Interviewer: What chemical problem does this site pose?

Designer: The target, a DUF6673 domain-containing protein from Clostridium, presents a largely helical surface where greasy side chains lie among charged ones. Our nanobody has to cover the former while leaving the latter water or a polar partner. Every structure and binding outcome here is computed rather than measured.

Interviewer: The target sequence is: MNINGISLRLDISNNNDLNRYKEALNRLQEGIEDVKNSDVIFKYKTAFYSIIICKFFNELFEEDTDKQLFGDKPYYDRCLNALKQLQNEVIIQKKKLRGLMIKFPNKNK

The starting nanobody is: QVQLVESGGGMVQPGGSLRLSCAASGFTFSSYDFSWVRRAPGKGPEWVSYITDSGSATLYADSVKGRFTISRDNAKNTLYLQMNSLKPEDTALYYCARVKGRFPSADYWGQGTQVTVSS

Folding the sequences together gives this model.
């Protein structure tokens, strides 16, 4: 897939890629809950969400993926937009897998 | 055992400077993000600054932005807070906090170092 001009590889039909995605997504969700529930950093939440999204991309792909995607400007709306593009690609891949199973009525079930 | 030991606090006049240190031991320092958190008399904890494990990203509370600088030396297992242009409202007990998970959950912090800014 291409996000911000950067080629990123993720194929959820591959079991290792799927597990890597699930683990990274779980840690992202845990980080979001920690920030959401903190009264200490209440007015800085979007800055912390941006850091958590950057760590998600670096975990899912490679070290410095966030630098390639965002440069020195990982603002929240840019990070969130990249995350939405990734999630949309995963949705597209899931639909392709379901379409193959539906379109082949004799698939060894 | 996990240890975080803050030092470098003291008394200083308004406009002065202090450099806080946090010496870490008992764990892999470079694998963790860190925060500075302060507690002023009669107040709850206030987040001050944040640094990622590699030191590549830093964040500051609006009240200290432009005056304070967080840094780390992963080779020395030490976290720093350079505090310039100090104000009476910066008077607090300052803690370094090791971040667990994504943030802001801290699992360890030290005893703190007192900073007092008064005439």
């Amino acid at each position: 897939m291409n996000i911000n001009g950067i080629s990123l590889r993720l194929d959820i039909s591959n079991n290792n890629d799927l597990n890597r995605y699930k683990e990274a997504l779980n840690r992202l969700q845990e980080g979001i809950e920690d920030v959401k529930n903190s009264d200490v950093i209440f007015k800085y939440k979007t800055a912390f969400y941006s850091i958590i999204i950057c760590k998600f991309f670096n975990e899912l792909f490679e070290e410095d993926t966030d630098k390639q995607l965002f440069g020195d400007k990982p603002y929240y709306d840019r990070c969130l937009n990249a995350l939405k593009q990734l999630q949309n690609e995963v949705i597209i891949q899931k639909k392709k897998l379901r379409g193959l199973m539906i379109k082949f009525p004799n698939k060894n079930k | 055992q996990v240890q975080l030991v803050e030092s470098g606090g003291g008394m200083v006049q308004p406009g002065g400077s202090l450099r806080l240190s946090c010496a870490a031991s008992g764990f892999t320092f470079s694998s963790y993000d860190f925060s500075w958190v302060r507690r002023a008399p009669g107040k709850g904890p206030e987040w001050v600054s944040y640094i990622t494990d590699s030191g590549s990203a830093t964040l500051y509370a609006d009240s200290v932005k432009g005056r304070f600088t967080i840094s780390r030396d992963n080779a020395k297992n030490t976290l720093y807070l350079q505090m310039n242009s100090l104000k009476p409202e910066d008077t607090a007990l300052y803690y370094c906090a090791r971040v667990k998970g994504r943030f802001p959950s801290a699992d360890y912090w030290g005893q703190g170092t007192q900073v007092t800014v008064s005439s």

With each chain numbered sequentially, not by an antibody scheme, how do they meet?

Designer: The binder's framework W47 and CDR2 residues Y50, T52 and L59 cover a patch around target F48 and I51, while framework A61 and D62 lie against target Y44. In CDR1, D33 forms a salt bridge with target K55. CDR3 meets the region around target D34 and V35.

Interviewer: What does A57->Y do in CDR2?

Designer: The mutant is predicted to bind more tightly and becomes the baseline. Alanine has no lasting contact, whereas tyrosine reaches target I51, C54, K67 and P74 and hydrogen-bonds to D66. Binder S56 also gains a backbone hydrogen bond with target K67. The ring seems to fill unused space.

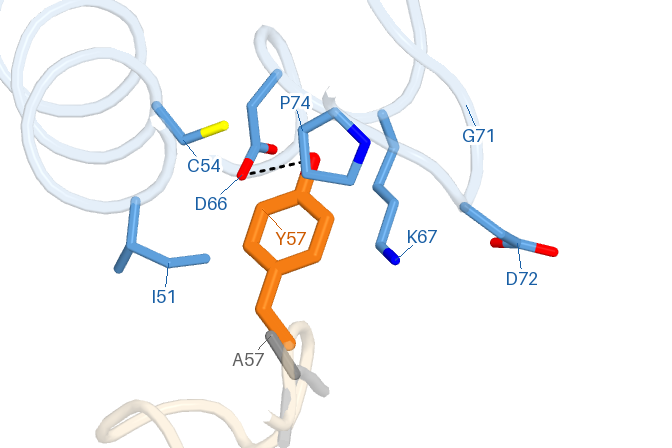
A57->Y, with the old side chain gray, the new one orange and target residues, including I51, D66 and P74, blue. Here and below, any dashes link polar atoms that lie close in one sampled model; some don't hold up in repeat predictions, and the text doesn't count them.

Interviewer: And P104->F, in CDR3?

Designer: It ranks lower, so proline stays. Proline touches target D34, S38 and I41. Phenylalanine trades I41 for V35, V40 and F48 and adds a backbone hydrogen bond to D34, while binder D53 loses a salt bridge with target K55. These mixed changes don't clearly explain the decline.

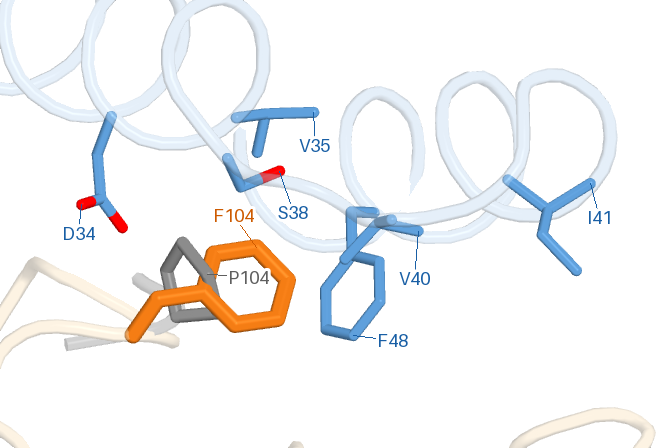
P104->F beside target D34, V40, I41 and F48.

Interviewer: What about Y57->F?

Designer: The modelled interface deteriorates, and tyrosine is kept. Without the hydroxyl, the bond to target D66 disappears and the ring retains only P74. Binder S56 also loses its bond with target K67. The polar tip probably holds the ring in place.

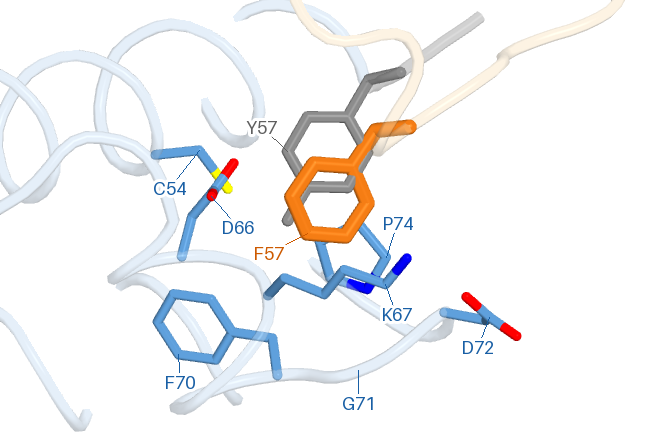
Y57->F near target D66, K67 and P74.

Interviewer: How does Y57->H compare?

Designer: It ranks about level with the baseline, which keeps tyrosine. Histidine gives up target C54 and K67, and binder D53 loses its salt bridge, but the ring still touches target I51 and P74 and hydrogen-bonds to D66. That suggests a ring with a polar group suits this spot.

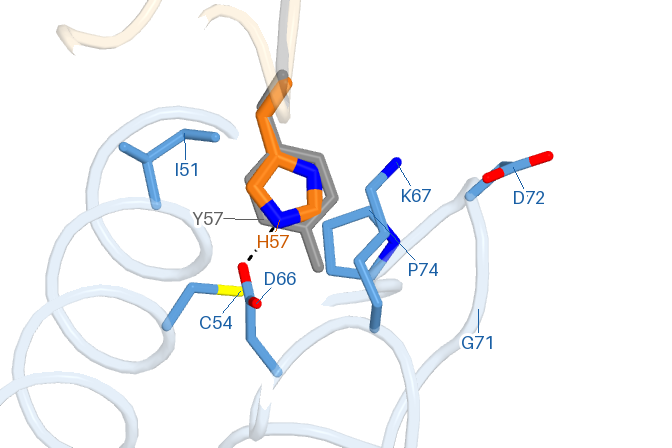
Y57->H with target I51, D66 and P74.

Interviewer: Back in CDR3, what comes of F103->I?

Designer: Predicted binding hardly changes, so the edit is dropped. Phenylalanine rests against target V35 and F48, while isoleucine only grazes G31, D34, V35 and I52. In CDR2, hydrogen bonds to target D66 and K67 give way to contacts with G71 and D72. The ring at 103 appears dispensable.

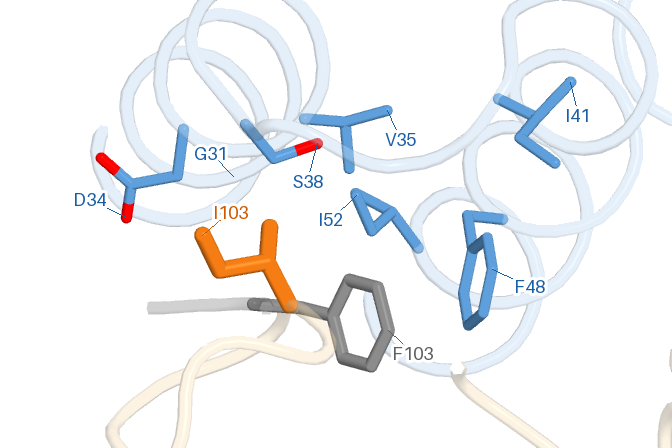
F103->I among target G31, V35, F48 and I52.

Interviewer: And its neighbour, R102->W?

Designer: This mutant outperforms the baseline in silico and replaces it. Arginine lies against target D34, but tryptophan settles among R27, L28, I52, K55, F56 and E59. Hydrophobic residues and the carbon stems of charged ones plausibly make a good seat for its broad ring. Meanwhile, binder Y57 switches its hydrogen bond from target D66 to the G71 backbone and touches D72.

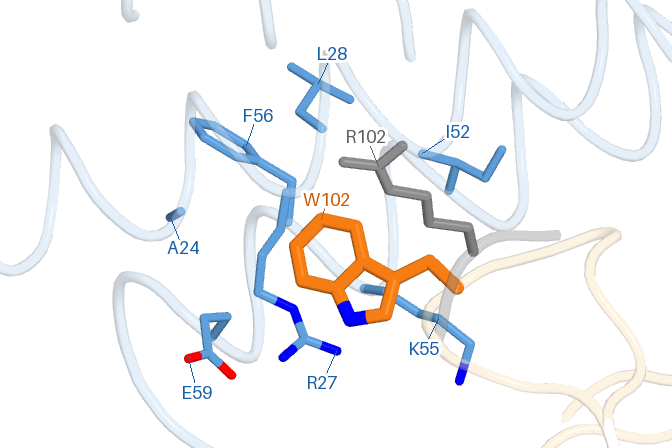
R102->W, with the old binder laid onto the new pose, near target L28, I52, K55 and F56.

Interviewer: What happens with P104->I?

Designer: The result is essentially a tie, and proline remains. Isoleucine keeps proline's current partners, target D34 and V35, and adds S38, F48 and a backbone hydrogen bond to D34. Binder Y57 regains its bond to target D66. The extra contacts bring no evident benefit.

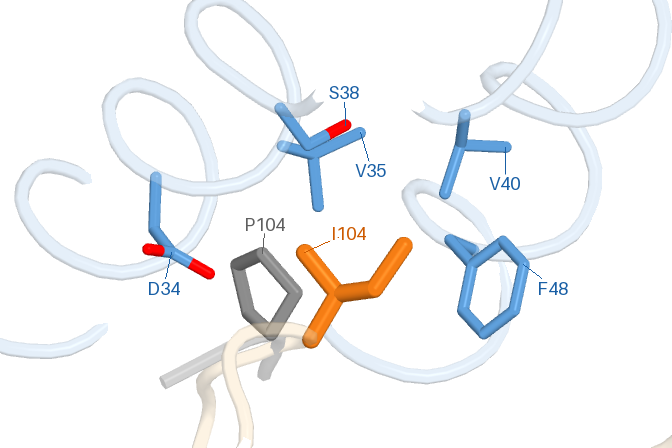
P104->I beside target D34, V35, S38 and F48.

Interviewer: How about D33->T in CDR1?

Designer: It is computed to be unfavorable, so aspartate stays. The salt bridge to target K55 vanishes, and the neutral threonine finds no stable partner. Binder S105 also loses its bond to target D34, and binder T52 its contact with target I51. The charge pairing probably matters.

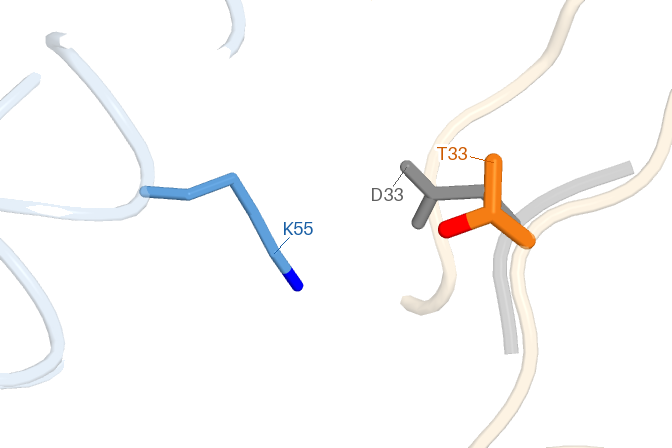
D33->T opposite target K55.

Interviewer: Where does Y57->I land?

Designer: It ranks lower, and tyrosine is retained. Tyrosine spans target I51, C54, D66, D72 and P74 and bonds to the G71 backbone, whereas isoleucine merely brushes D66 and P74. Like phenylalanine, it has no side-chain group for hydrogen bonding, and it also has less reach.

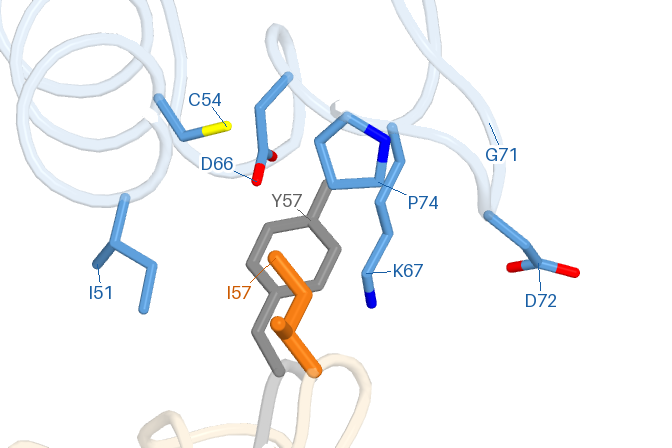
Y57->I near target I51, D66, G71 and P74.

Interviewer: What does T52->L do in CDR2?

Designer: The mutant is predicted to bind far more weakly and is discarded. Both side chains touch target I51, though binder Y57 now loses that residue and binder L59 gains it. The bulkier leucine may disturb its neighbours, but the contacts don't account for so large a drop.

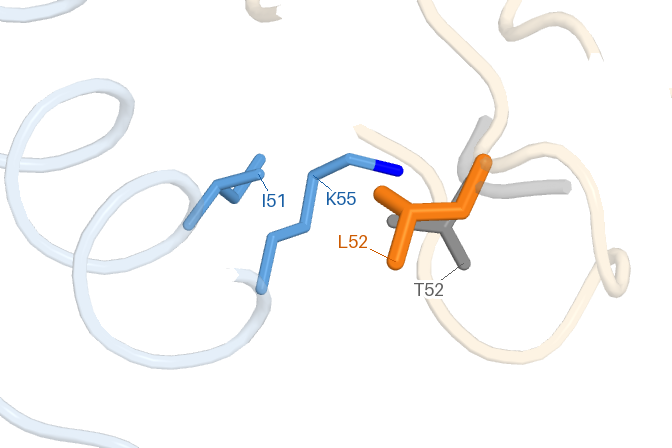
T52->L beside target I51 and K55.

Interviewer: And W102->Q?

Designer: It underperforms in silico, leaving tryptophan in place. Glutamine touches only target G31 and I52, abandoning R27, L28, K55, F56 and E59. Contacts shift elsewhere too, but the simplest reading is that a flexible polar side chain, like the original arginine, cannot fill the ring's seat.

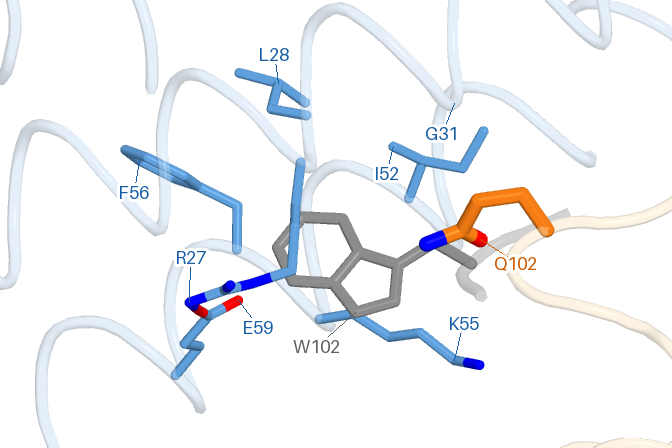
W102->Q among target L28, G31, I52 and F56.

Interviewer: What follows from S105->I in CDR3?

Designer: Weaker binding is predicted, so serine stays. Its hydrogen bond to target D34 is lost, and isoleucine only skims S38. Binder T52 also leaves target I51. A small hydroxyl likely suits the nearby carboxylate better than a hydrocarbon does.

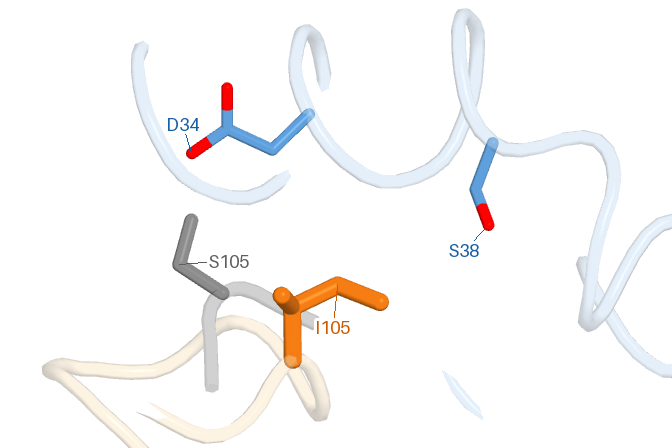
S105->I near target D34 and S38.

Interviewer: How does P104->W fare?

Designer: The modelled interface improves, giving a new baseline. Tryptophan keeps target D34 and V35 and extends to S38, V40, I41 and F48, with a backbone hydrogen bond to D34 and a hydrogen bond to S38. Binder Y57 swings back to bond with target D66. Broader coverage may help, but size alone is a poor guide, given phenylalanine's decline on an earlier baseline.

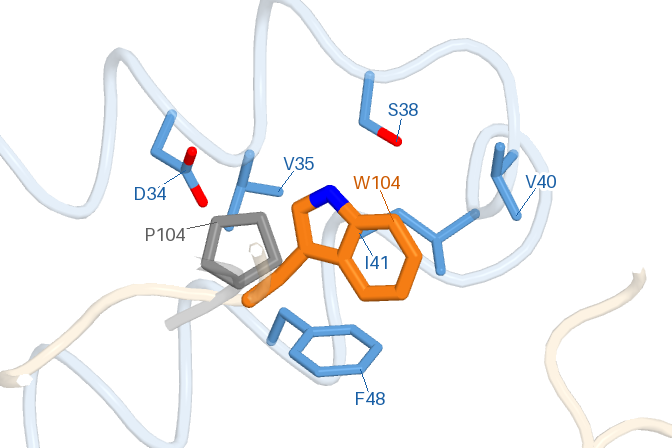
P104->W with target D34, S38, V40, I41 and F48.

Interviewer: And F103->G?

Designer: It ranks higher and is carried forward. In the baseline, phenylalanine lies against target E30, G31 and D34, while glycine makes only glancing contact with G31, D34, V35, F48 and I52. No firm new contact explains the gain. Perhaps glycine's flexibility lets the flanking tryptophans sit with less strain.

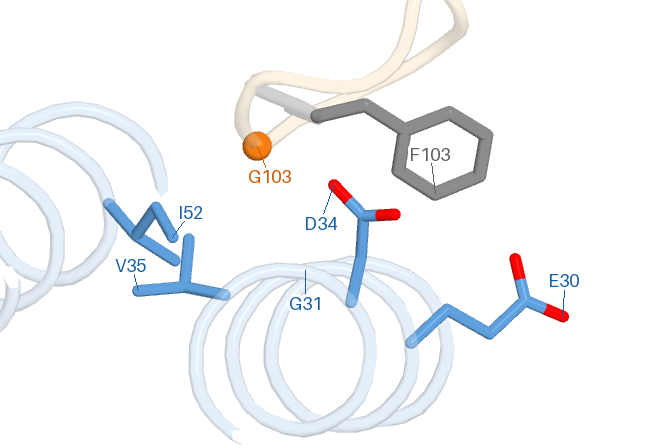
F103->G beside target E30, G31 and D34.

Interviewer: In CDR2, what about S56->Y?

Designer: The ranking barely moves, and serine stays. Serine just brushes target K67, whereas tyrosine rests on both K67 and D72, apparently to little effect.

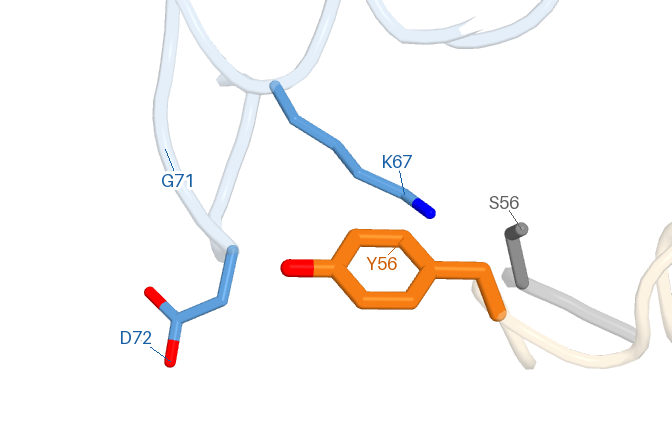
S56->Y near target K67, G71 and D72.

Interviewer: What does a positive charge do there, with S56->R?

Designer: It is computed to be roughly neutral and isn't adopted. In place of serine's light touch on target K67, arginine forms salt bridges with D64 and D66. The cost of taking those charges from water may cancel the benefit.

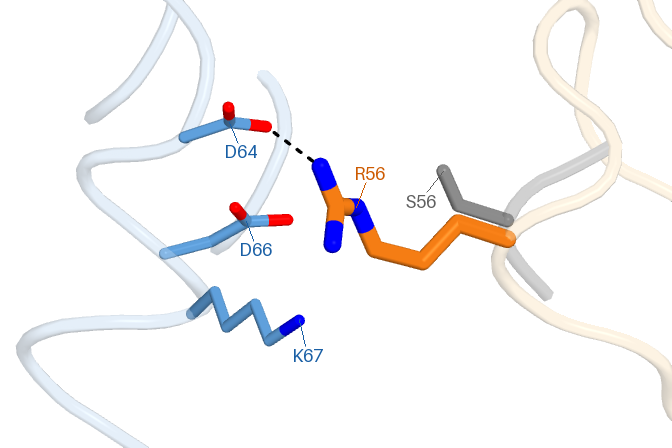
S56->R with target D64, D66 and K67.

Interviewer: And a negative one, S56->D?

Designer: It performs about like the baseline in silico, so serine remains. Aspartate forms a salt bridge with target K67 but sits near the like charge of D64. With such different side chains tying, this position looks tolerant.

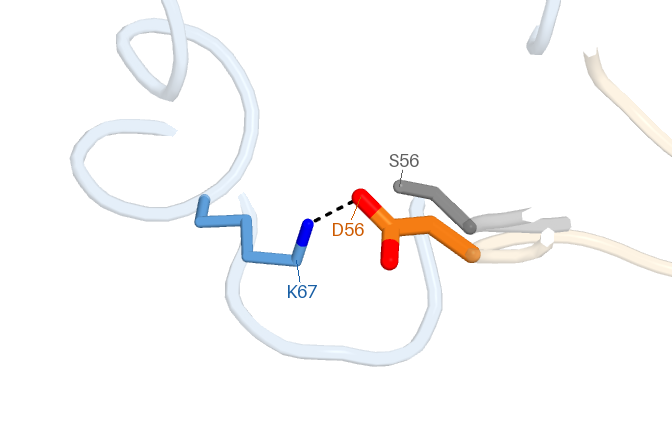
S56->D opposite target K67.

Interviewer: What comes of D53->E in the same loop?

Designer: Predicted binding is much the same, and aspartate is kept. Either acid makes only marginal contact with target K55, so the added length finds nothing new.

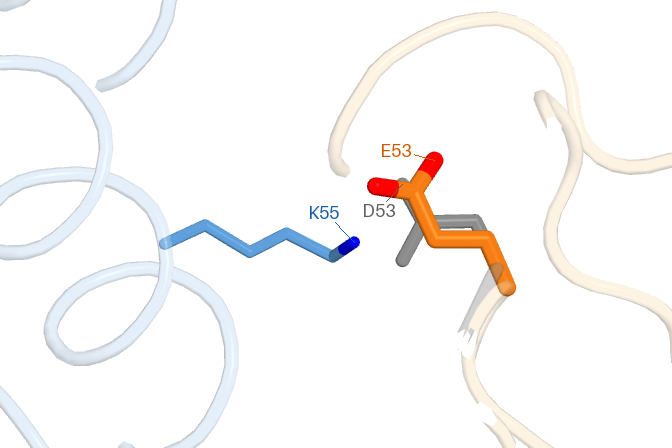
D53->E near target K55.

Interviewer: How does W104->M turn out?

Designer: It ranks about equal, and the baseline keeps tryptophan. Methionine preserves the backbone hydrogen bond to target D34 and packing against S38, V40 and F48. The hydrogen bond to S38 goes, and both this position and binder W47 lose target I41, so those interactions seem inessential.

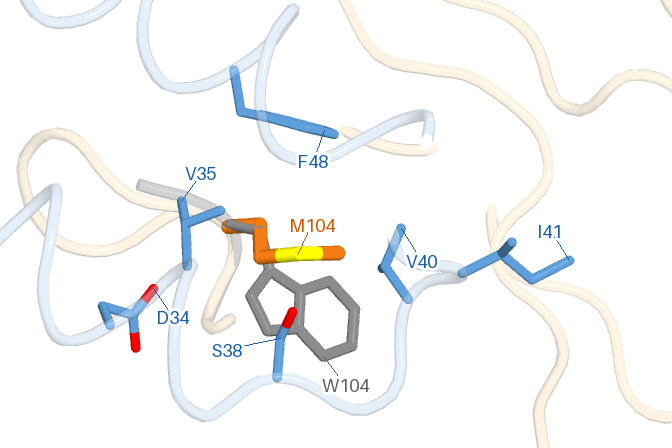
W104->M among target S38, V40, I41 and F48.

Interviewer: Which design is best overall?

Designer: The one combining A57->Y, R102->W, F103->G and P104->W. It ranks far higher than the start, and its interface is predicted with confidence.

Its sequence is: QVQLVESGGGMVQPGGSLRLSCAASGFTFSSYDFSWVRRAPGKGPEWVSYITDSGSYTLYADSVKGRFTISRDNAKNTLYLQMNSLKPEDTALYYCARVKGWGWSADYWGQGTQVTVSS

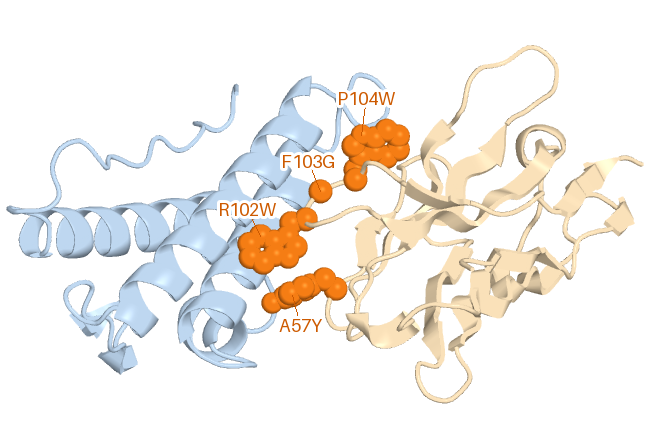
The final complex, with the target pale blue, the binder pale orange and side chains that differ from the start as orange spheres.

Interviewer: So what does this target want from a binder?

Designer: The predictions favor broad nonpolar coverage with well-placed polar partners. Binder W47, Y50 and L59 cover the patch around target F48, and binder A61 and D62 meet target Y44, though no edit tests them. In CDR3, the preference is for tryptophan at 102 against target L28, I52 and F56, glycine at 103, and tryptophan or methionine at 104 against target V40 and F48. Binder position 57 does best with a ring that can hydrogen-bond near target D66, either tyrosine or histidine.

They also favor keeping binder D33 for target K55, binder S105 for target D34, and threonine at 52, while edits at binder 53 and 56 offer little. The choices to avoid in the binder, by these predictions, are phenylalanine or isoleucine at 57, glutamine or arginine at 102, threonine at 33, isoleucine at 105, possibly phenylalanine at 104, and above all leucine at 52.